# Mutating a nanobody against a transposon-transfer assisting protein

The target is a transposon-transfer assisting protein from Bacillota.

Target sequence: MMEFTHDEKILILIYQTGTRKDLIETLEQMKAQLDYDETELKEMSESLLLKLNRMSDKEFDGLCFYPDI

Starting nanobody, numbered sequentially rather than by an antibody scheme: QVQLVESGGGLVQTGGSLRLSCAASGRTVEIALVGWFRQAPGKEREFVSSIFWVNGNTFYANSVKGRFTISRDNAKNTVYLQMNSLKAEDTAVYYCAALTVLRILSGLPDEYDYWGQGTQVTVSS

A model of the two together, with the target as the first chain:
Amino acid sequence: MMEFTHDEKILILIYQTGTRKDLIETLEQMKAQLDYDETELKEMSESLLLKLNRMSDKEFDGLCFYPDI
Amino acid sequence: QVQLVESGGGLVQTGGSLRLSCAASGRTVEIALVGWFRQAPGKEREFVSSIFWVNGNTFYANSVKGRFTISRDNAKNTVYLQMNSLKAEDTAVYYCAALTVLRILSGLPDEYDYWGQGTQVTVSS
Repeated sequence: MMEFTHDEKILILIYQTGTRKDLIETLEQMKAQLDYDETELKEMSESLLLKLNRMSDKEFDGLCFYPDI
Repeated sequence: QVQLVESGGGLVQTGGSLRLSCAASGRTVEIALVGWFRQAPGKEREFVSSIFWVNGNTFYANSVKGRFTISRDNAKNTVYLQMNSLKAEDTAVYYCAALTVLRILSGLPDEYDYWGQGTQVTVSS
């Protein structure tokens, strides 16, 4: 089972628009706009992206049944 | 640095409608959530409605549910508040405010990070 940190759950809440691939794309676009000194948000985004890329669409869709963070 | 500019306020009769706009500029990638607040003379500022900047999920104060609709236009970096069935108690200065991604992540968002200067809404009988 894939575990998300509290911060990663907040990023999902902010950026999720539907599918796992949409979330990945949105996070990549946001990360590309970060300044070099925004390291905490960059590291959190990279950690979340790693987890999202390692899971299937089916696994991700199953998480949508637990909106409480 | 985000700048927010409200517009669309004015004088309207009870039962009427107005649409407020909140145009965002600057580093809008910072924005997680945009909210509308209002403050009537002699009262504390109160929450009206909010919308997540990217995914569009919305929230409403109980006093405005069913009458107000918040929306966004991604292409224009603008958030709207459609106000219908206006009542005298809706008279207030309306402010838009933006809450940043980093502020939410801090776990203790004491207040929104950026505020507009406000737009007056007056509902006459």

All structures and binding effects here, however plausible, are computed rather than measured.

## Round 1: V54→L

Following V54→L, the complex shows impaired predicted binding. In the binder's CDR2, valine and leucine both rest against target Y15, so the contacts do not explain the loss. The starting design remains the template, the best design so far on which each round builds.

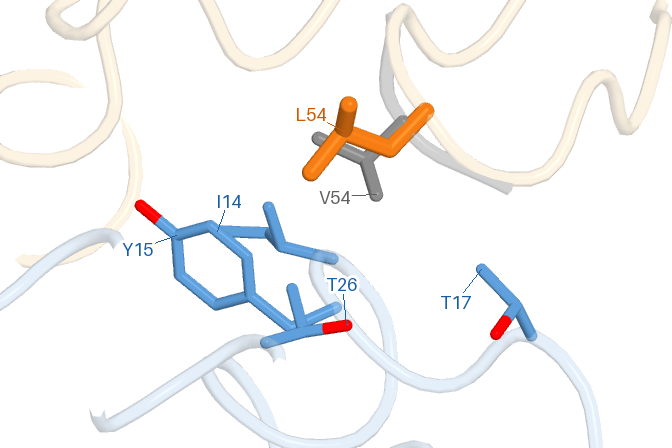
V54→L, with the old side chain in gray, the new one in orange, and target I14, Y15, T17 and T26 in blue. Only one of the repeated predictions is pictured each time, with dashes for its possible hydrogen bonds; the text follows the consensus of the predictions, so the two can differ.

## Round 2: E30→L and L105→F

Taken as a pair, E30→L and L105→F appear to favor binding in the model. In CDR1, glutamate has no stable partner, whereas leucine meets target M30. In CDR3, phenylalanine keeps the old contacts with target D7 and I10 and adds L11, L41 and M44.

The binder's V29 backbone gains a hydrogen bond to target Y15, while its N55 loses those to the backbone of target I14 and Q16. Both mutations plausibly bury more nonpolar surface, and both enter the template.

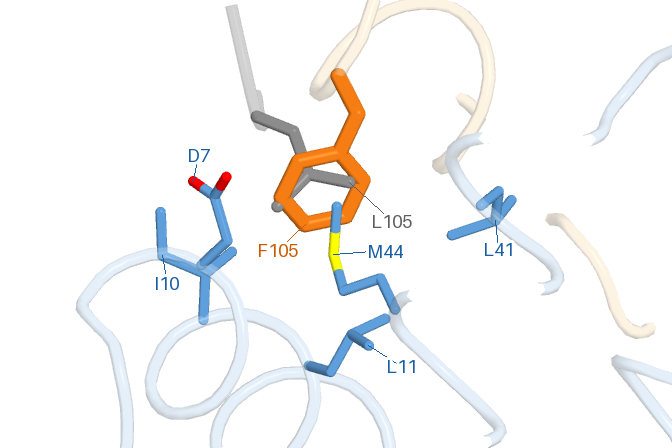
L105→F with target D7, I10, L11, L41 and M44.

## Round 3: L30→F and I104→W

The model says L30→F with I104→W leaves the interface about as strong as before. Binder F30 reaches beyond target M30 to Q33, L34 and L41. In CDR3, tryptophan lies against target I10 and I14, which isoleucine only grazes. Binder V29 loses target Q29, and the broader contact brings no clear benefit. The template stays.

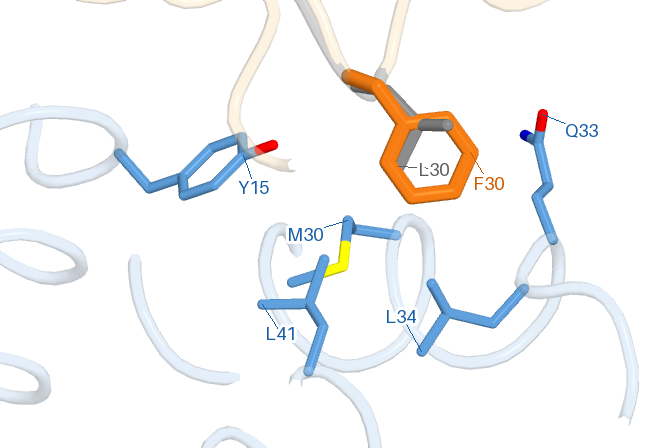
L30→F with target Y15, M30, Q33, L34 and L41.

## Round 4: V101→F and F105→L

The predicted outcome of V101→F with F105→L is a large loss of engagement. In the template's CDR3, V101 sits against target I14, Y15 and L41, and F105 covers the adjoining patch. The variant cannot be placed reliably, so its contacts are unknown. Crowding at 101, reduced coverage at 105, or both could be responsible. Neither mutation is kept.

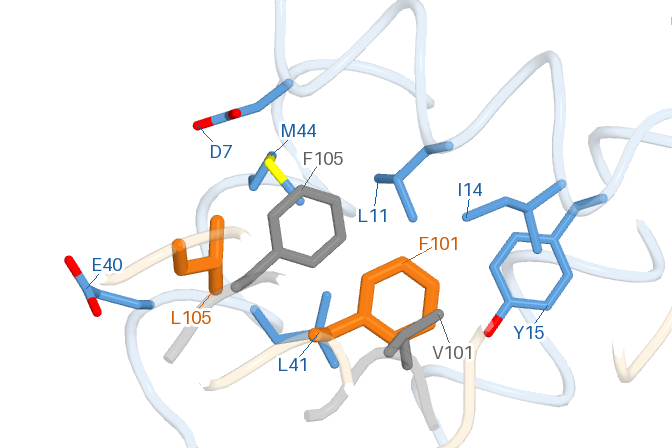
V101→F and F105→L with target residues including L11, I14, Y15, L41 and M44.

## Round 5: L30→A and L102→P

Compared with the template, L30→A with L102→P produces much looser predicted binding. Alanine no longer reaches target M30, and in CDR3 proline trades leucine's contact with target E38 for L41. Binder V29 also loses its hydrogen bond to target Y15 and its packing against Q29 and M30. CDR1 seems to lose its seating, though proline may also distort CDR3. Both are dropped.

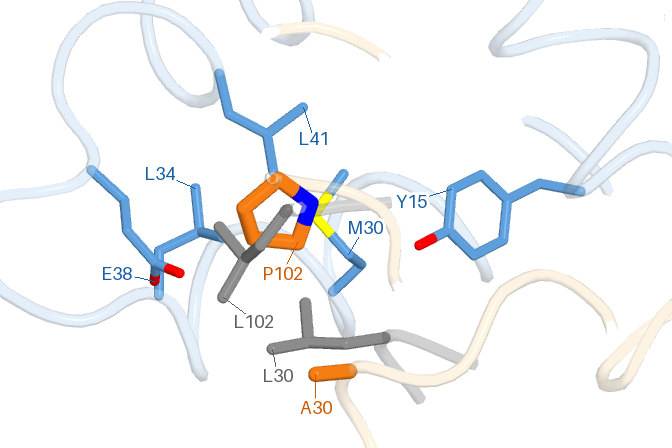
L30→A and L102→P with target Y15, M30, L34, E38 and L41.

## Round 6: L30→N

Model output for L30→N: strongly impaired binding to the target. Asparagine hydrogen-bonds to target E38 instead of lying against M30. Binder V29 again loses its bond to target Y15, and binder V101 parts from target L41. Binder N55 regains its earlier hydrogen bonds, yet these polar gains apparently cannot replace hydrophobic packing at position 30. Leucine stays.

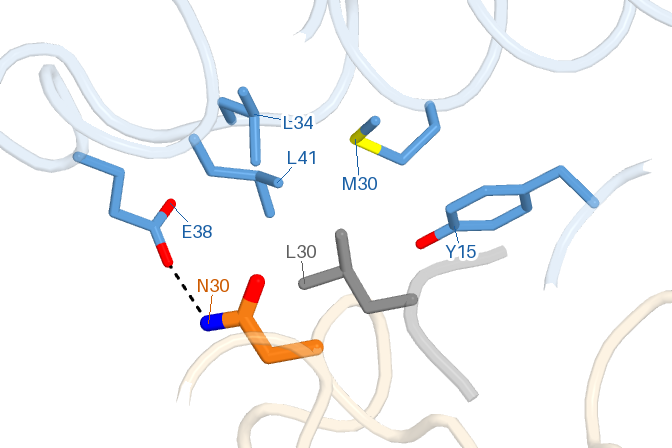
L30→N with target Y15, M30, L34, E38 and L41.

## Round 7: R27→F and A32→F

Following R27→F and A32→F in CDR1, the complex shows severely impaired predicted binding. Binder R27 forms salt bridges with target D35 and E38 and a hydrogen bond to the Q33 backbone, none of which a phenylalanine side chain can supply. Binder A32 touches target I14, where a ring may not fit. Without a dependable pose for the variant, both explanations are conjecture. The template is unchanged.

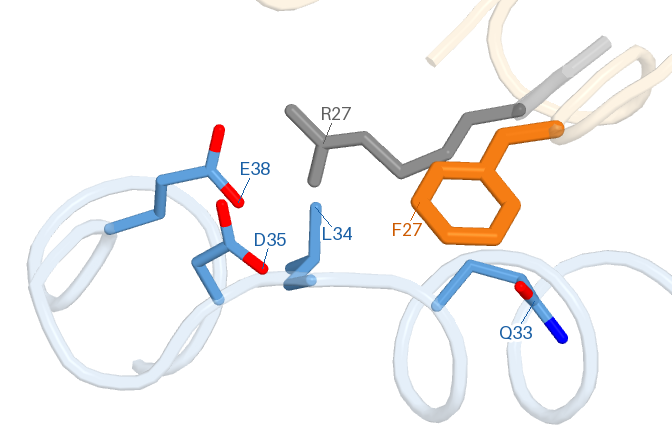
R27→F with target Q33, L34, D35 and E38.

## Round 8: A32→L and V101→M

Taken together, A32→L and V101→M appear to disfavor modelled binding heavily. Both original side chains touch target I14, so enlarging them at once may overfill that space. The model finds no trustworthy arrangement for the variant to confirm this, and the pair is discarded.

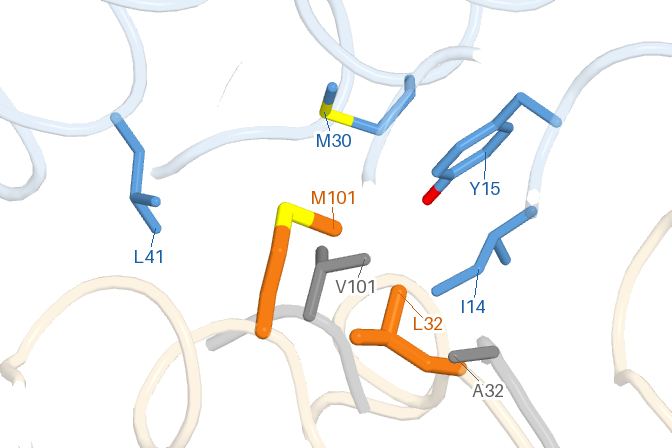
A32→L and V101→M with target I14, Y15, M30 and L41.

## Round 9: V101→L and I104→E

The model says V101→L with I104→E weakens the interface. Leucine keeps target Y15 and L41 but exchanges I14 for M30, while binder L30 loses target M30 and binder V29 loses its bond to target Y15. The longer side chain may be displacing CDR1. Glutamate, replacing a loosely engaged isoleucine, sets a charged residue against nonpolar target I10, another possible cost. Neither is retained.

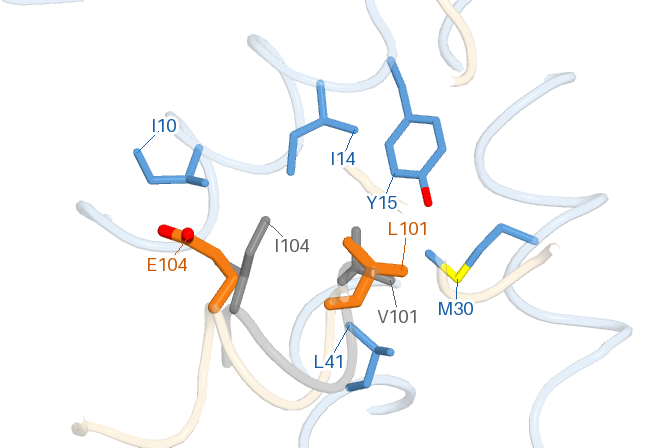
V101→L and I104→E with target I10, I14, Y15, M30 and L41.

## Round 10: V29→Y and A32→L

The predicted outcome of V29→Y with A32→L is essentially no change in engagement. In CDR1, Y29 keeps valine's contacts, reaches target T26 and adds a backbone hydrogen bond to target Q33. Binder L32 touches target I14 as alanine does, but binder V101 loses target L41, so a gain and a cost may cancel. Leucine's tolerance here hints that V101→M contributes to the loss in round 8. The template stays.

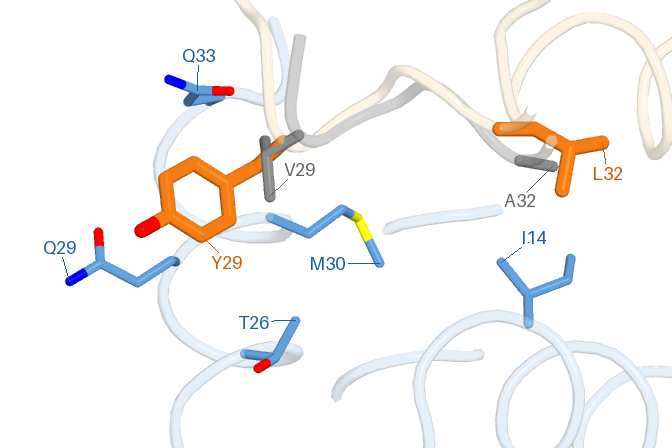
V29→Y and A32→L with target I14, T26, Q29, M30 and Q33.

## Round 11: I31→L and I104→V

Compared with the template, I31→L with I104→V produces looser computed binding. In CDR1, position 31 gives up its faint contact with target I14. Valine at 104 settles against target I10 but no longer brushes I14, and binder V101 loses target Y15. These small shifts do not single out either mutation, and both are dropped.

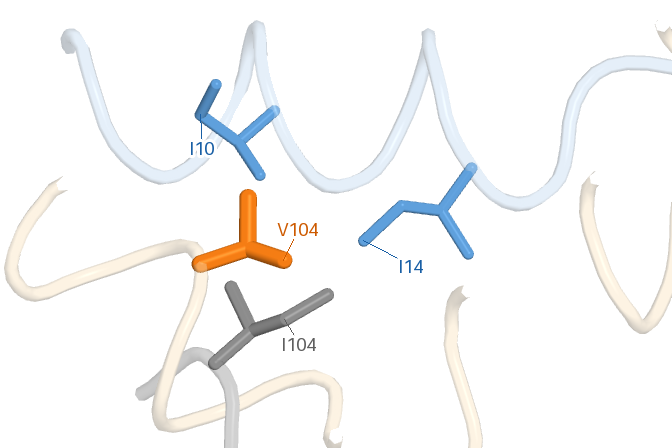
I104→V with target I10 and I14.

## Round 12: V29→Y and N55→I

Model output for V29→Y with N55→I: improved binding to the target. Y29 again adds target T26 and the backbone bond to Q33, and now hydrogen-bonds to target Q29 too. The binder's T28 backbone also bonds to target Q33, and binder L30 reaches target L34.

In CDR2, isoleucine gives up asparagine's bond to the target L13 backbone and only skims the surface. The contacts point toward tyrosine as the source of the gain, though it is not tested alone. Both mutations join the template.

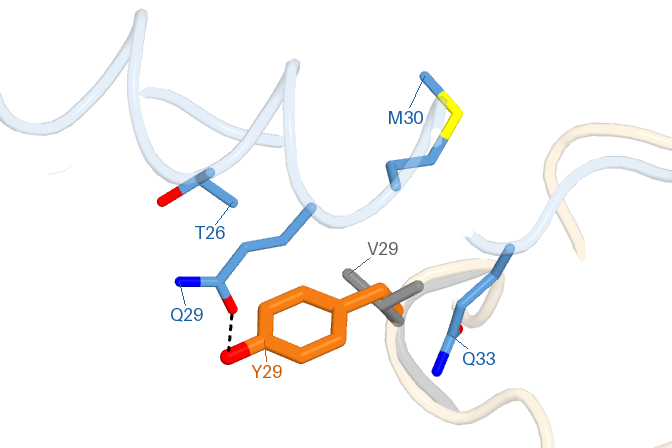
V29→Y with target T26, Q29, M30 and Q33.

## Round 13: Y29→F and F105→L

Following Y29→F and F105→L, the complex shows greatly impaired predicted binding. Binder F29 loses target T26 and Q29, and binder residues 27 to 29 all lose their hydrogen bonds to target Q33. Leucine at 105 falls short of target L11 and L41. Both CDR1 and CDR3 give up contacts, so the loss cannot be assigned to one. The template holds.

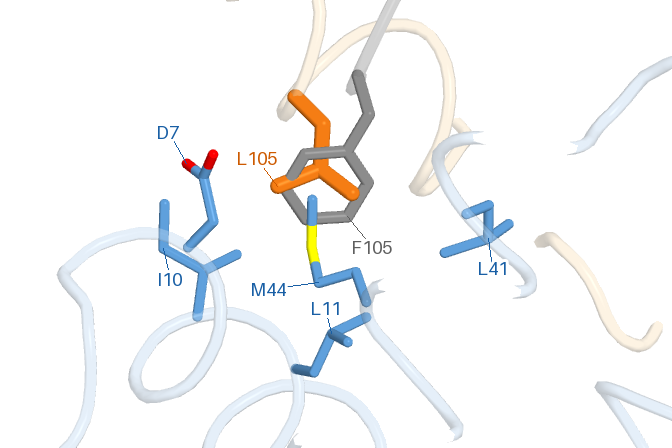
F105→L with target D7, I10, L11, L41 and M44.

## Round 14: R27→K and F105→G

Taken jointly, R27→K and F105→G appear to disfavor predicted binding sharply, and no reliable pose emerges. Lysine keeps the charge but may not match arginine's reach across target Q33, D35 and E38. Glycine removes the whole side chain covering target I10, L11, L41 and M44, chemically the more drastic change. Neither is kept.

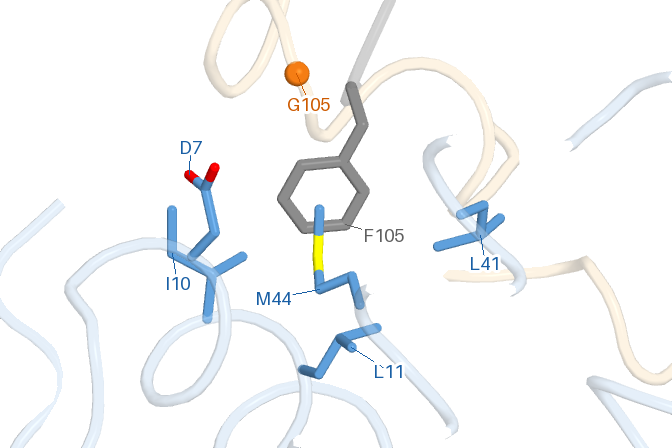
F105→G, laid onto the template's pose, with target D7, I10, L11, L41 and M44.

## Round 15: I55→E and V101→S

The model says I55→E with V101→S greatly weakens the interface, and it cannot place the variant with confidence. Binder V101 now sits among target I14, Y15, M30 and L41, a nonpolar setting that probably suits serine poorly. Glutamate would also bring a charge near target L13 and I14, which isoleucine only brushes. The pair is discarded.

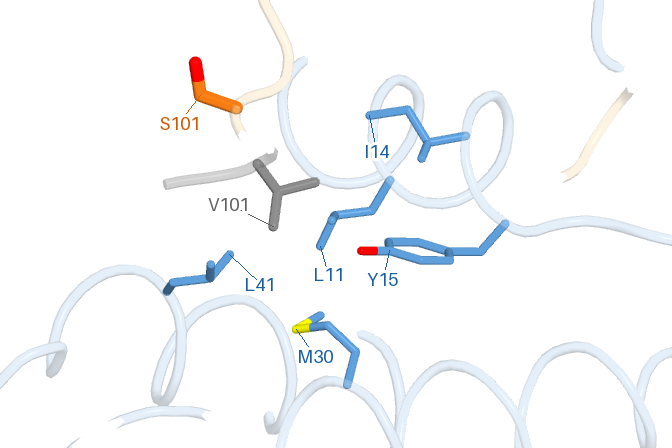
V101→S, laid onto the template's pose, with target L11, I14, Y15, M30 and L41.

## Round 16: I55→P

The predicted outcome of I55→P for engagement of the target is an improvement. Isoleucine's glancing contacts with target L13, I14 and Q16 give way to steady packing against I14. Proline's compact ring may fit better, and its restricted backbone may steady the CDR2 turn. P55 enters the template.

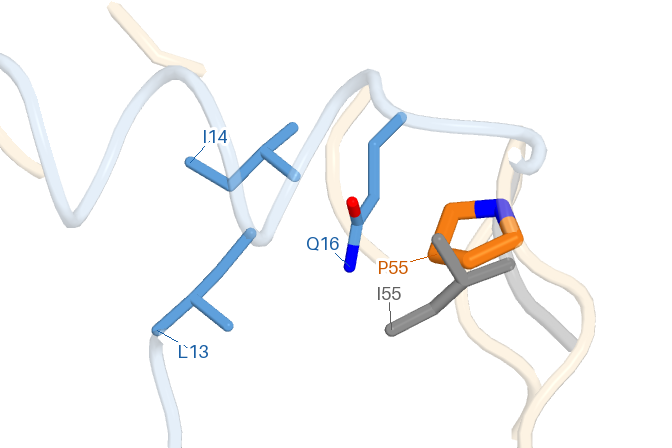
I55→P with target L13, I14 and Q16.

## Round 17: I31→K

Compared with the template, I31→K produces far looser predicted binding. Isoleucine only grazes target Y15 and the variant has no credible pose, so direct contacts do not explain the result. Binder I31 may support the shape of CDR1 in a way that charged lysine cannot. Isoleucine stays.

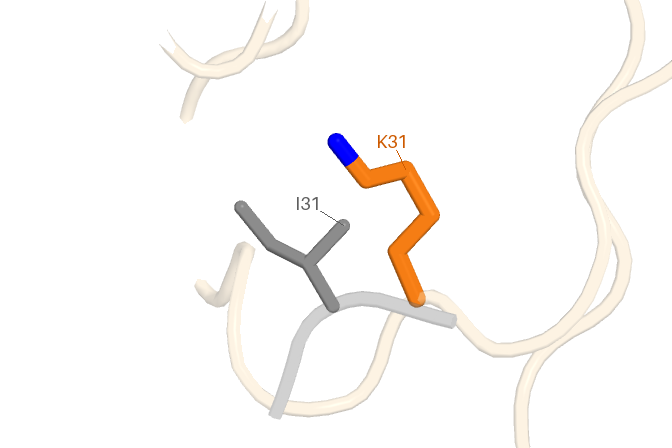
I31→K, with no target residue near enough to be drawn.

## Round 18: L102→Y

Model output for L102→Y: markedly impaired binding to the target. Leucine rests against target E38, whereas tyrosine leaves it and scarcely reaches L41. Binder I104 gains contact with target I14, evidently without compensating. The ring may be hard to seat at this point in CDR3. Leucine is retained.

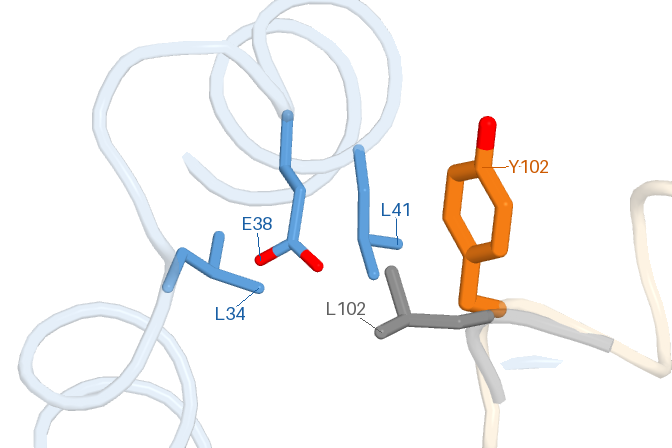
L102→Y with target L34, E38 and L41.

## Round 19: Y29→F and P55→H

Following Y29→F and P55→H, the complex shows roughly unchanged predicted binding. F29 loses target T26 but keeps its backbone bonds to target Y15 and Q33. Histidine preserves proline's contact with target I14 and bonds to the L13 backbone. Unless histidine masks a cost, the tyrosine hydroxyl seems dispensable, which casts suspicion on F105→L in round 13. The template stays.

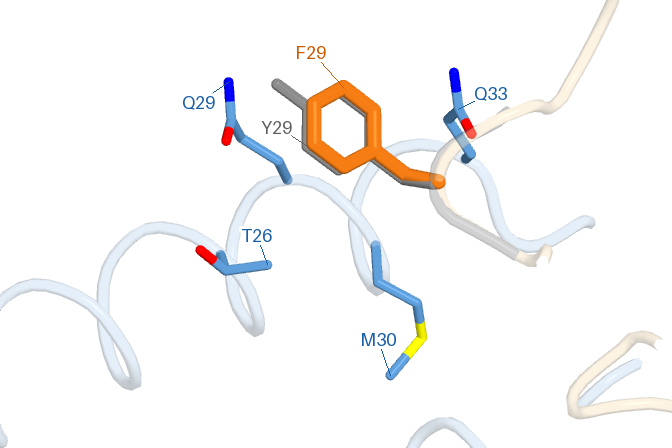
Y29→F with target T26, Q29, M30 and Q33.

## The resulting design: V29→Y, E30→L, N55→P and L105→F

The best design is the template from round 16. It has a confidently modelled interface and is predicted to bind far better than the start.

Final sequence: QVQLVESGGGLVQTGGSLRLSCAASGRTYLIALVGWFRQAPGKEREFVSSIFWVPGNTFYANSVKGRFTISRDNAKNTVYLQMNSLKAEDTAVYYCAALTVLRIFSGLPDEYDYWGQGTQVTVSS

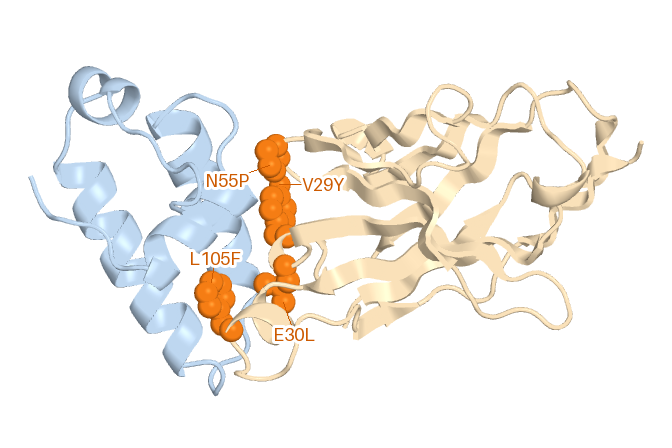
The whole final complex, with the target in pale blue, the binder in pale orange, and the side chains from V29→Y, E30→L, N55→P and L105→F as orange spheres.

## What this target wants from a binder

The predictions favor fitted hydrophobic coverage of the target's helices, supported by polar contacts from CDR1. In that loop they favor arginine at 27 beside target D35 and E38, an aromatic ring at 29 over target Q29, M30 and Q33, and leucine or perhaps phenylalanine at 30 against target M30. The loop's backbone hydrogen-bonds to target Y15 and Q33.

In CDR3, they favor valine at 101 among target I14, Y15 and L41, leucine at 102 against target E38, and phenylalanine at 105 across target I10, L11, L41 and M44. Compact binder residues A32, V54 and P55 complete the fit around target I14 and Y15.

The predictions argue against small or polar residues at binder position 30, lysine at 31, leucine at 54 and tyrosine at 102. Every variant that replaces V101 or shrinks F105 also fares worse, though each carries a second mutation. Extra bulk or a new hydrogen bond is not in itself enough, especially where it disturbs existing packing.